# Designing a minibinder for a MarR family regulator

How can a small helical protein grip a surface that is both charged and partly greasy? This site on a MarR family transcriptional regulator from Streptomyces pseudovenezuelae mixes arginines and a lysine with small hydroxyl side chains and a tyrosine ring, and a binder has to accommodate them all.

Target sequence: MQRPWLTPQELRAWRAYRDLTLVLDDALDQQLRRESGLSHLSYSVLVFLSEAPERRLRMTDLAAELKIARTRLSYTVSRMQEAGWVRREDSAGDKRAQMAALTDVGLAVLEDAAPGHAAMVRAAVFDRLTPEQAHTFGEACEIILAGLTGPDRPTLPTELPWRR

Starting binder sequence: DNEVRRLFYAARDTFLAAAERAERTGTPGDMAALDAALAEFRYWMEAYDEWLEYNGLVVDGDDDSDEYDEFMDVVTHVFSLYFRLRAEAAQ

Here is the predicted structure of the unmutated complex.
Amino acid sequence: MQRPWLTPQELRAWRAYRDLTLVLDDALDQQLRRESGLSHLSYSVLVFLSEAPERRLRMTDLAAELKIARTRLSYTVSRMQEAGWVRREDSAGDKRAQMAALTDVGLAVLEDAAPGHAAMVRAAVFDRLTPEQAHTFGEACEIILAGLTGPDRPTLPTELPWRR
Amino acid sequence: DNEVRRLFYAARDTFLAAAERAERTGTPGDMAALDAALAEFRYWMEAYDEWLEYNGLVVDGDDDSDEYDEFMDVVTHVFSLYFRLRAEAAQ
């Protein structure tokens, strides 16, 4: 028999999570814009491409990974291509297989931005938590994510693949 | 019958006309008109994208309809052209 409402404890946790995601996303975007001239979405495009085989992904796969509309990705990639950070590559005459590829310039932009962004994440999130709280938070997120995405989700790398 | 589709393609045509003028003249007024035409194009693009999704014409990239493929070709062309013209005007 399903409950119609969250318990008071569940509601408190849900409201805190909802507010955290909104405030943290805004803070991360502001930090990247201020310090690196990047939107958070542009930074994420660079990260996903840097982690991909041969530093390239299908546009449809990249949009799916970022959880954004293909039209929004097209706008962002067109802007980043004009900046020289990514390029579009056609796949053997099939427009549906169009690839986005990270350029050497785009990789350098990512490498310059990543340390400050990582420091912001540490300061905003992990410096405020005990090691036990950080562990429990990560475990809870993984459990929830697994329920939403299924068992075939790859684990996140423990090192940044674009670092030597 | 499909009013959103018609308005999307009308907004594309308005943008392309503004782009031709902005490319030829490069004046601040023609660049401002280009920006306004892009904003109008983006509005109808989002409406038509929503209509295509609602009607099952967008699936997984491999099985998308020909109508969706044409839609995305237009979107990609408009955005690529816009950013190229903006970059040229900034020089």
């Amino acid at each position: 028999m399903q409950r119609p409402w969250l318990t008071p404890q569940e509601l408190r946790a849900w409201r805190a999570y909802r507010d955290l995601t909104l405030v943290l996303d805004d803070a991360l975007d502001q930090q990247l814009r201020r310090e690196s001239g990047l939107s958070h979405l542009s930074y994420s495009v660079l990260v996903f491409l840097s982690e991909a085989p041969e530093r390239r992904l299908r546009m449809t796969d990249l949009a799916a990974e970022l959880k954004i509309a293909r039209t929004r990705l097209s706008y962002t990639v067109s802007r980043m291509q004009e900046a020289g950070w990514v390029r579009r590559e056609d796949s053997a005459g099939d427009k549906r297989a169009q690839m986005a590829a990270l350029t050497d310039v785009g990789l350098a932009v990512l490498e310059d931005a990543a340390p400050g962004h990582a420091a912001m994440v540490r300061a905003a999130v992990f410096d405020r938590l005990t090691p036990e709280q950080a562990h429990t938070f990560g475990e809870a997120c993984e459990i929830i994510l697994a329920g939403l995405t299924g068992p075939d989700r790859p684990t996140l790398p423990t090192e940044l693949p674009w670092r030597r | 019958d499909n009013e959103v589709r018609r308005l999307f393609y009308a907004a594309r045509d308005t943008f392309l006309a503004a782009a031709e003028r902005a490319e030829r003249t490069g004046t601040p007024g023609d660049m401002a008109a280009l920006d306004a035409a892009l904003a109008e194009f983006r509005y109808w693009m989002e409406a038509y994208d929503e209509w295509l999704e609602y009607n099952g014409l967008v699936v997984d990239g491999d099985d998308d309809s020909d109508e969706y493929d044409e839609f995305m070709d237009v979107v990609t062309h408009v955005f690529s052209l816009y950013f190229r013209l903006r970059a040229e005007a900034a020089q």

All structures and outcomes here come from a prediction model and may not reflect real binding. Each mutant is compared with the reference, the best design up to that point. Edited residues always belong to the binder.

## The edges of the site

What does D62V+S80D do? Binder D62, in a loop, forms a salt bridge with target R58 and a backbone hydrogen bond to target R96. Binder S80, on helix 3, only grazes target S78 and R88.

Result: The mutant is predicted to bind more tightly and becomes the reference. D80 hydrogen-bonds to target S78 and pairs with target R88, while V62 has no lasting contact and binder D64 loses its bridge to target R70. The new charge pair plausibly outweighs the losses, though neither edit is tested alone.

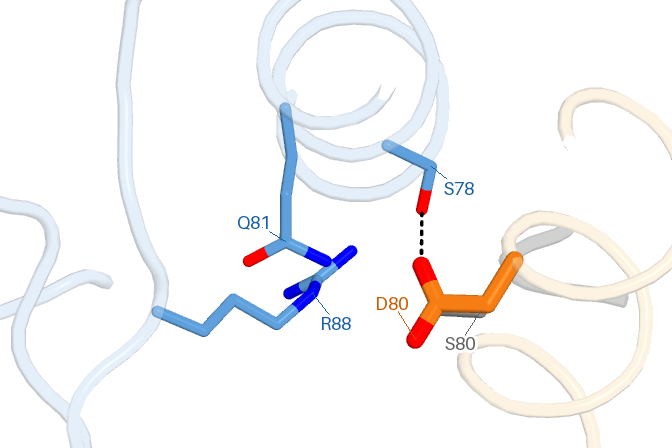
S80D beside target S78, Q81 and R88, with the old side chain gray, the new one orange and target residues blue. Only one of the repeated predictions is pictured each time, with dashes for its possible hydrogen bonds; only those that persist from model to model count as bonds in the text.

How does D49N+R84E fare? Binder D49, on helix 2, brushes target T71, and R84, on helix 3, brushes target E82.

Result: It ranks far lower, and no reliable pose emerges. E84 may be repelled by target E82, but such faint contacts explain little, and either edit could be responsible.

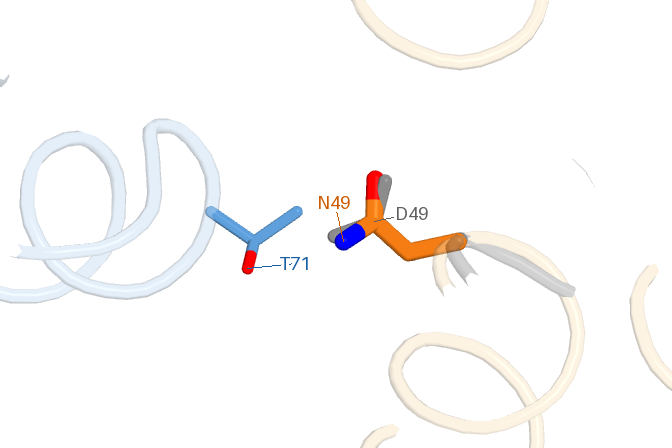
D49N near target T71, overlaid on the reference pose.

## The patch around target T71 and Y75

What happens with R42M? This helix 2 arginine lies against target Y75.

Result: The edit is predicted to stabilize the complex, so the reference now carries D62V+S80D+R42M. M42 still rests on target Y75, and binder D64 regains its bridge to target R70. Methionine probably suits the ring without bringing positive charge to an arginine-rich surface.

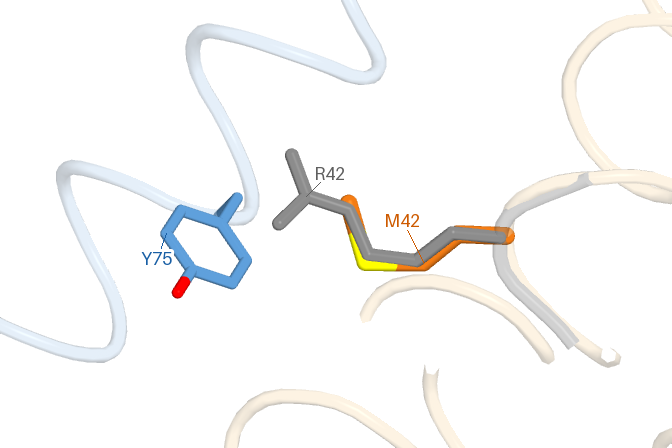
R42M next to target Y75.

What about F71L, on helix 3, where the binder's phenylalanine presses against target T71?

Result: Predicted binding is weaker. L71 makes no steady contact, and the bridge from binder D64 to target R70 disappears. Leucine may be too short to reach the threonine.

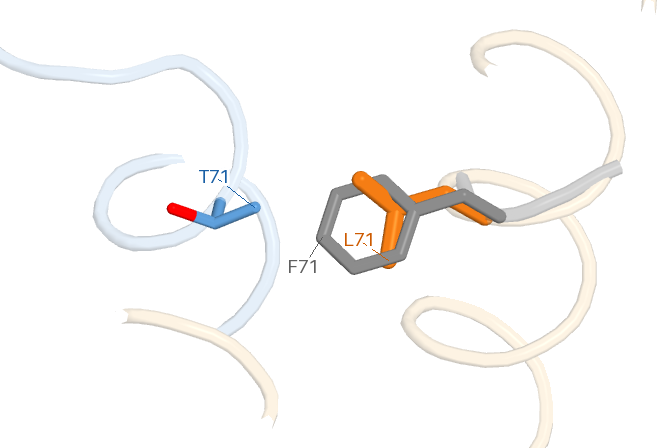
F71L next to target T71.

## The surface around target S78 and R88

What comes of D49T+D80R? Binder D49 lightly touches target A69 and T71, while D80 bonds with target S78 and R88.

Result: By the score, this mutant is far inferior. T49 still skims target T71, but R80 puts a positive charge beside target R88, and binder T76 loses its packing on that arginine. Repulsion is the likely cause, although the edit at 49 may contribute.

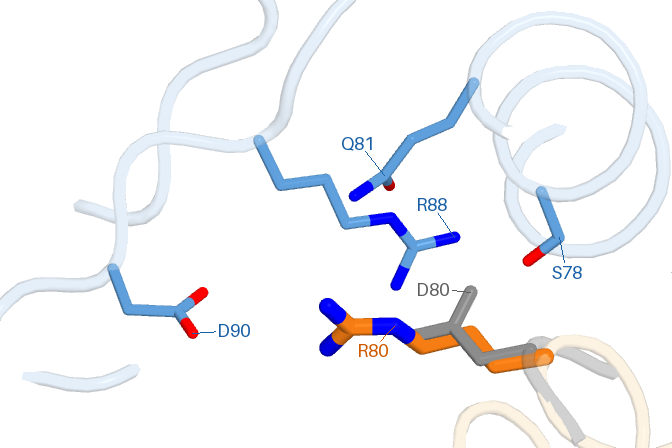
D80R among target S78, Q81, R88 and D90.

How does F83N change things? This helix 3 ring nestles among target Y75, S78, R79 and E82.

Result: The mutant is predicted to bind much more weakly. N83 keeps contact with target R79 and hydrogen-bonds to target S78, which also gains a backbone hydrogen bond with binder F79. However, binder M42, D64 and A87 lose their contacts with target Y75, R70 and E82, respectively. The new hydrogen bonds apparently cannot replace a broad nonpolar face.

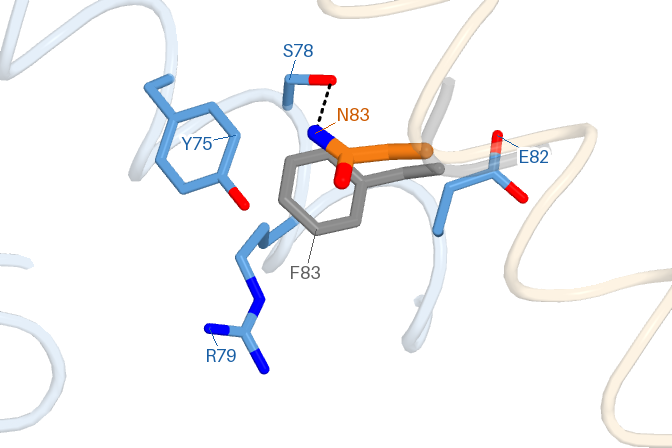
F83N with target Y75, S78, R79 and E82.

What is the effect of M72Q+D80Y? Binder M72, on helix 3, leans on target R70 and T71, and D80 engages target S78 and R88.

Result: The pair ranks far lower, with no trustworthy pose. Glutamine makes a packing position polar, and tyrosine replaces a paired charge with bulk. Either change might disrupt the fit.

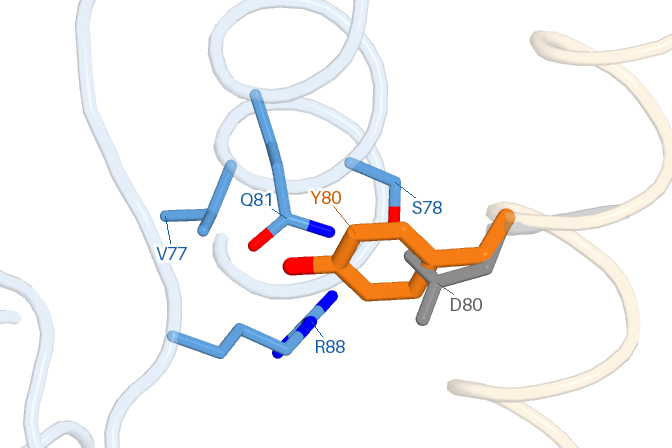
D80Y near target V77, S78, Q81 and R88, overlaid on the reference pose.

And D73K+F83M? Binder D73, on helix 3, forms a salt bridge with target K95, while F83 covers target Y75, S78, R79 and E82.

Result: A large destabilization is predicted, and the binder's placement is uncertain. K73 would face another lysine, and methionine lacks the flat ring of phenylalanine, but their effects cannot be separated.

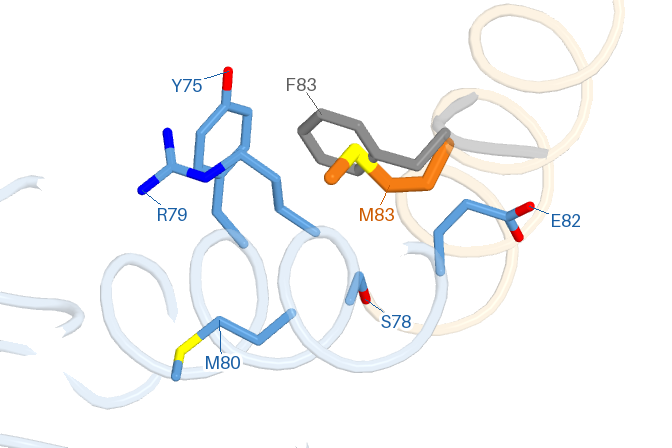
F83M near target Y75, S78, R79, M80 and E82, overlaid on the reference pose.

## The helix running from target R70 to Y75

What does M42E do where the binder's methionine meets target Y75?

Result: It is far inferior by the score. E42 pairs with target R72, binder E53 pairs with target R70, and binder D49 settles against target T71. Meanwhile, binder D64 and M72 lose their contacts with target R70, and binder D69 its packing on target R96. The acid seems to draw the binder into a poorer arrangement. With both arginine and glutamate ranking below methionine, this position appears to prefer an uncharged side chain.

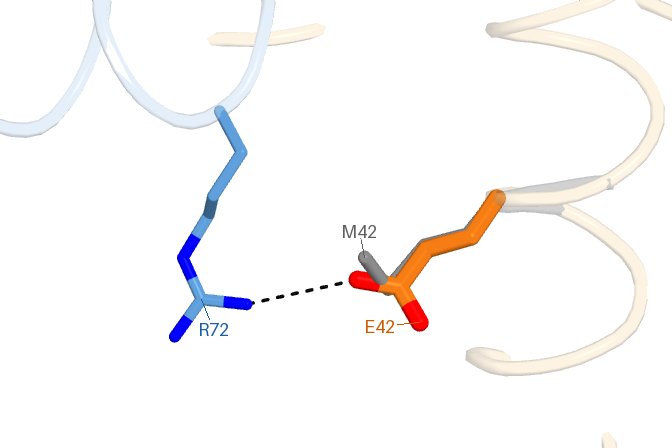
M42E near target R72, with the old binder overlaid on the new pose.

How does Y68W fare? This helix 3 tyrosine lies along target R70.

Result: The mutant ranks lower. W68 still contacts target R70, but binder D64 no longer pairs with that arginine. The larger ring may disturb its position.

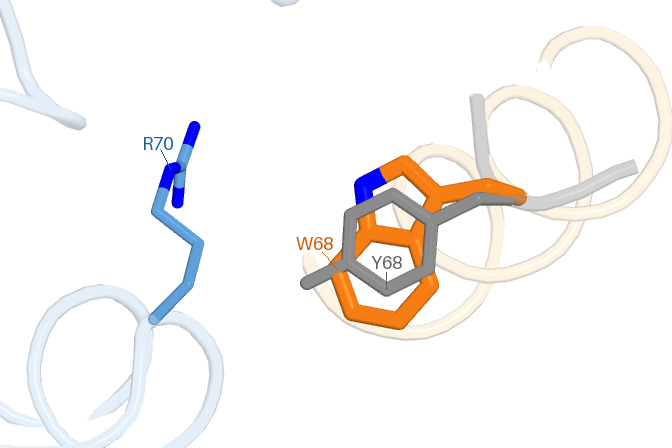
Y68W beside target R70.

What follows from M45F, on helix 2, where the binder's methionine touches target T71?

Result: Much weaker binding is predicted, and the model finds no dependable pose. A rigid ring may not fit the space that flexible methionine occupies.

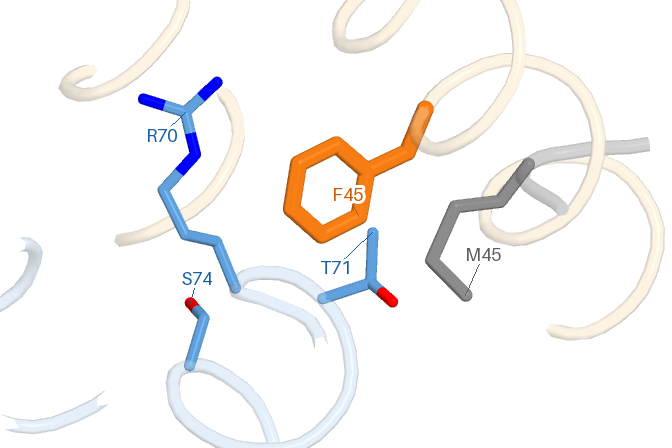
M45F near target R70, T71 and S74.

What about F71Y, which adds a hydroxyl to the binder ring resting on target T71?

Result: This edit is predicted to destabilize the complex. Y71 keeps the contact, and binder V75 now also touches target T71, so the contacts do not explain the drop. Phenylalanine outranks both leucine and tyrosine here.

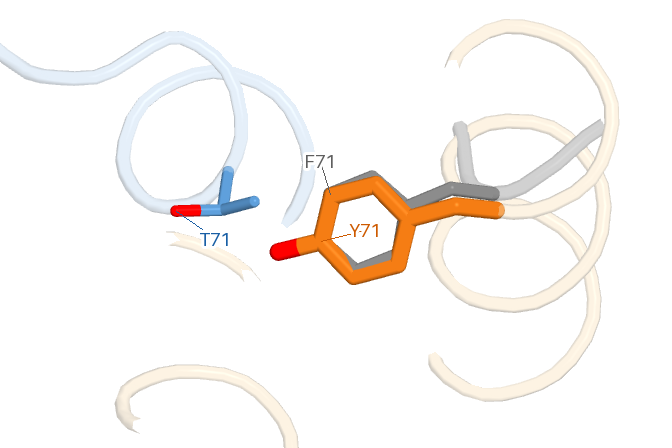
F71Y beside target T71.

What happens with F79W? This helix 3 phenylalanine sits against target S74 and Y75.

Result: The mutant ranks far below the reference and has no convincing pose. Tryptophan is probably too bulky for this central position.

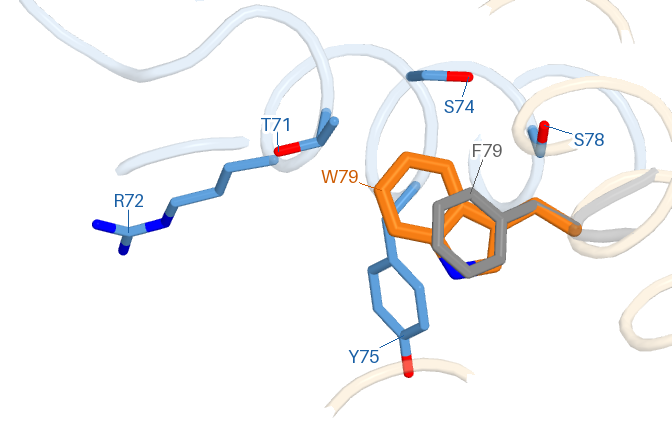
F79W near target T71, R72, S74, Y75 and S78, overlaid on the reference pose.

## The flanks at target R96 and E82

How does D66L compare? In the reference, this helix 3 aspartate only grazes target R96.

Result: Predicted binding is essentially unchanged, and the reference stays. L66 has no steady target contact, suggesting that the aspartate contributes little here.

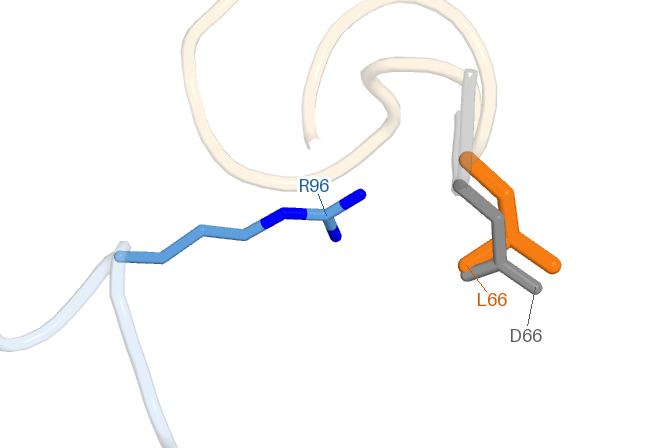
D66L near target R96.

What does Y68F+D69I do? Binder Y68 rests on target R70, while D69, also on helix 3, both lies against target R96 and forms a salt bridge with it.

Result: The mutant ranks about level and is not carried forward. F68 and I69 keep the respective packing contacts, but the salt bridge is gone. Packing may matter more here than the hydroxyl or the charge, though the edits could offset each other.

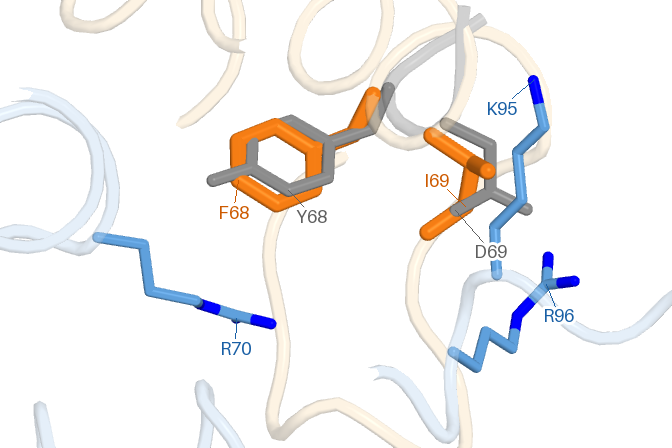
Y68F+D69I with target R70, K95 and R96.

What is the effect of A87F? This helix 3 alanine touches target E82.

Result: The score hardly moves, so the reference is kept. F87 also touches target E82, and the extra bulk presumably finds little nonpolar surface to cover.

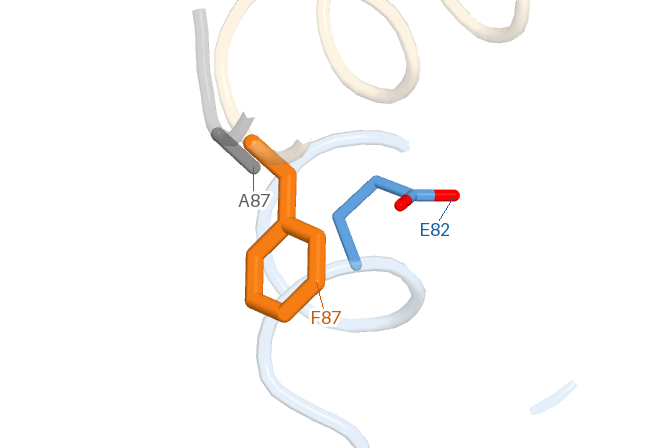
A87F beside target E82.

## What this target wants

The best design overall carries R42M+D62V+S80D. It ranks far higher than the start, and its interface is predicted with confidence.

Final binder sequence: DNEVRRLFYAARDTFLAAAERAERTGTPGDMAALDAALAEFMYWMEAYDEWLEYNGLVVDGVDDSDEYDEFMDVVTHVFDLYFRLRAEAAQ

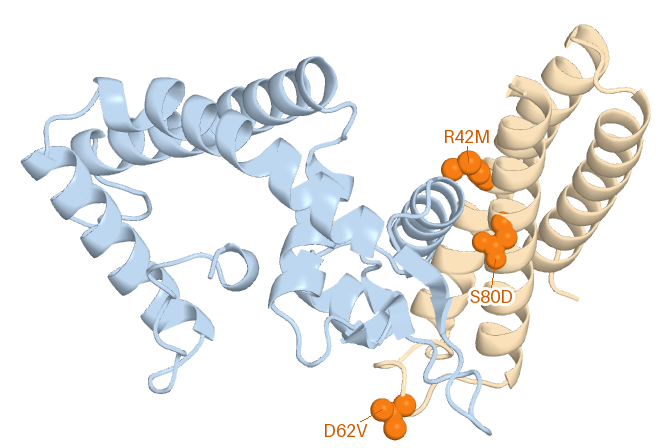
The whole final complex, with the target pale blue, the binder pale orange and side chains that differ from the start as orange spheres.

The predictions favor a closely fitted nonpolar center. On the binder, that means methionine at 42 against target Y75, methionine at 45 and phenylalanine at 71 against target T71, and phenylalanines at 79 and 83 along the target helix bearing Y75. Binder M72 and a ring at 68 no larger than tyrosine cover target R70.

Around this center, the favored design sets acids opposite the target's positive charges: binder D80 with R88, D73 with K95 and D64 with R70. The evidence for D80, D73 and M72 comes from paired edits, and D64 is never edited. Binder positions 66 and 87 appear tolerant, as does 69 when changed together with 68.

The predictions argue against charge at binder position 42, bulkier side chains at 45, 68 and 79, leucine or tyrosine at 71, and a small polar residue at 83. Positive charges facing target R88 or K95 are probably best avoided too.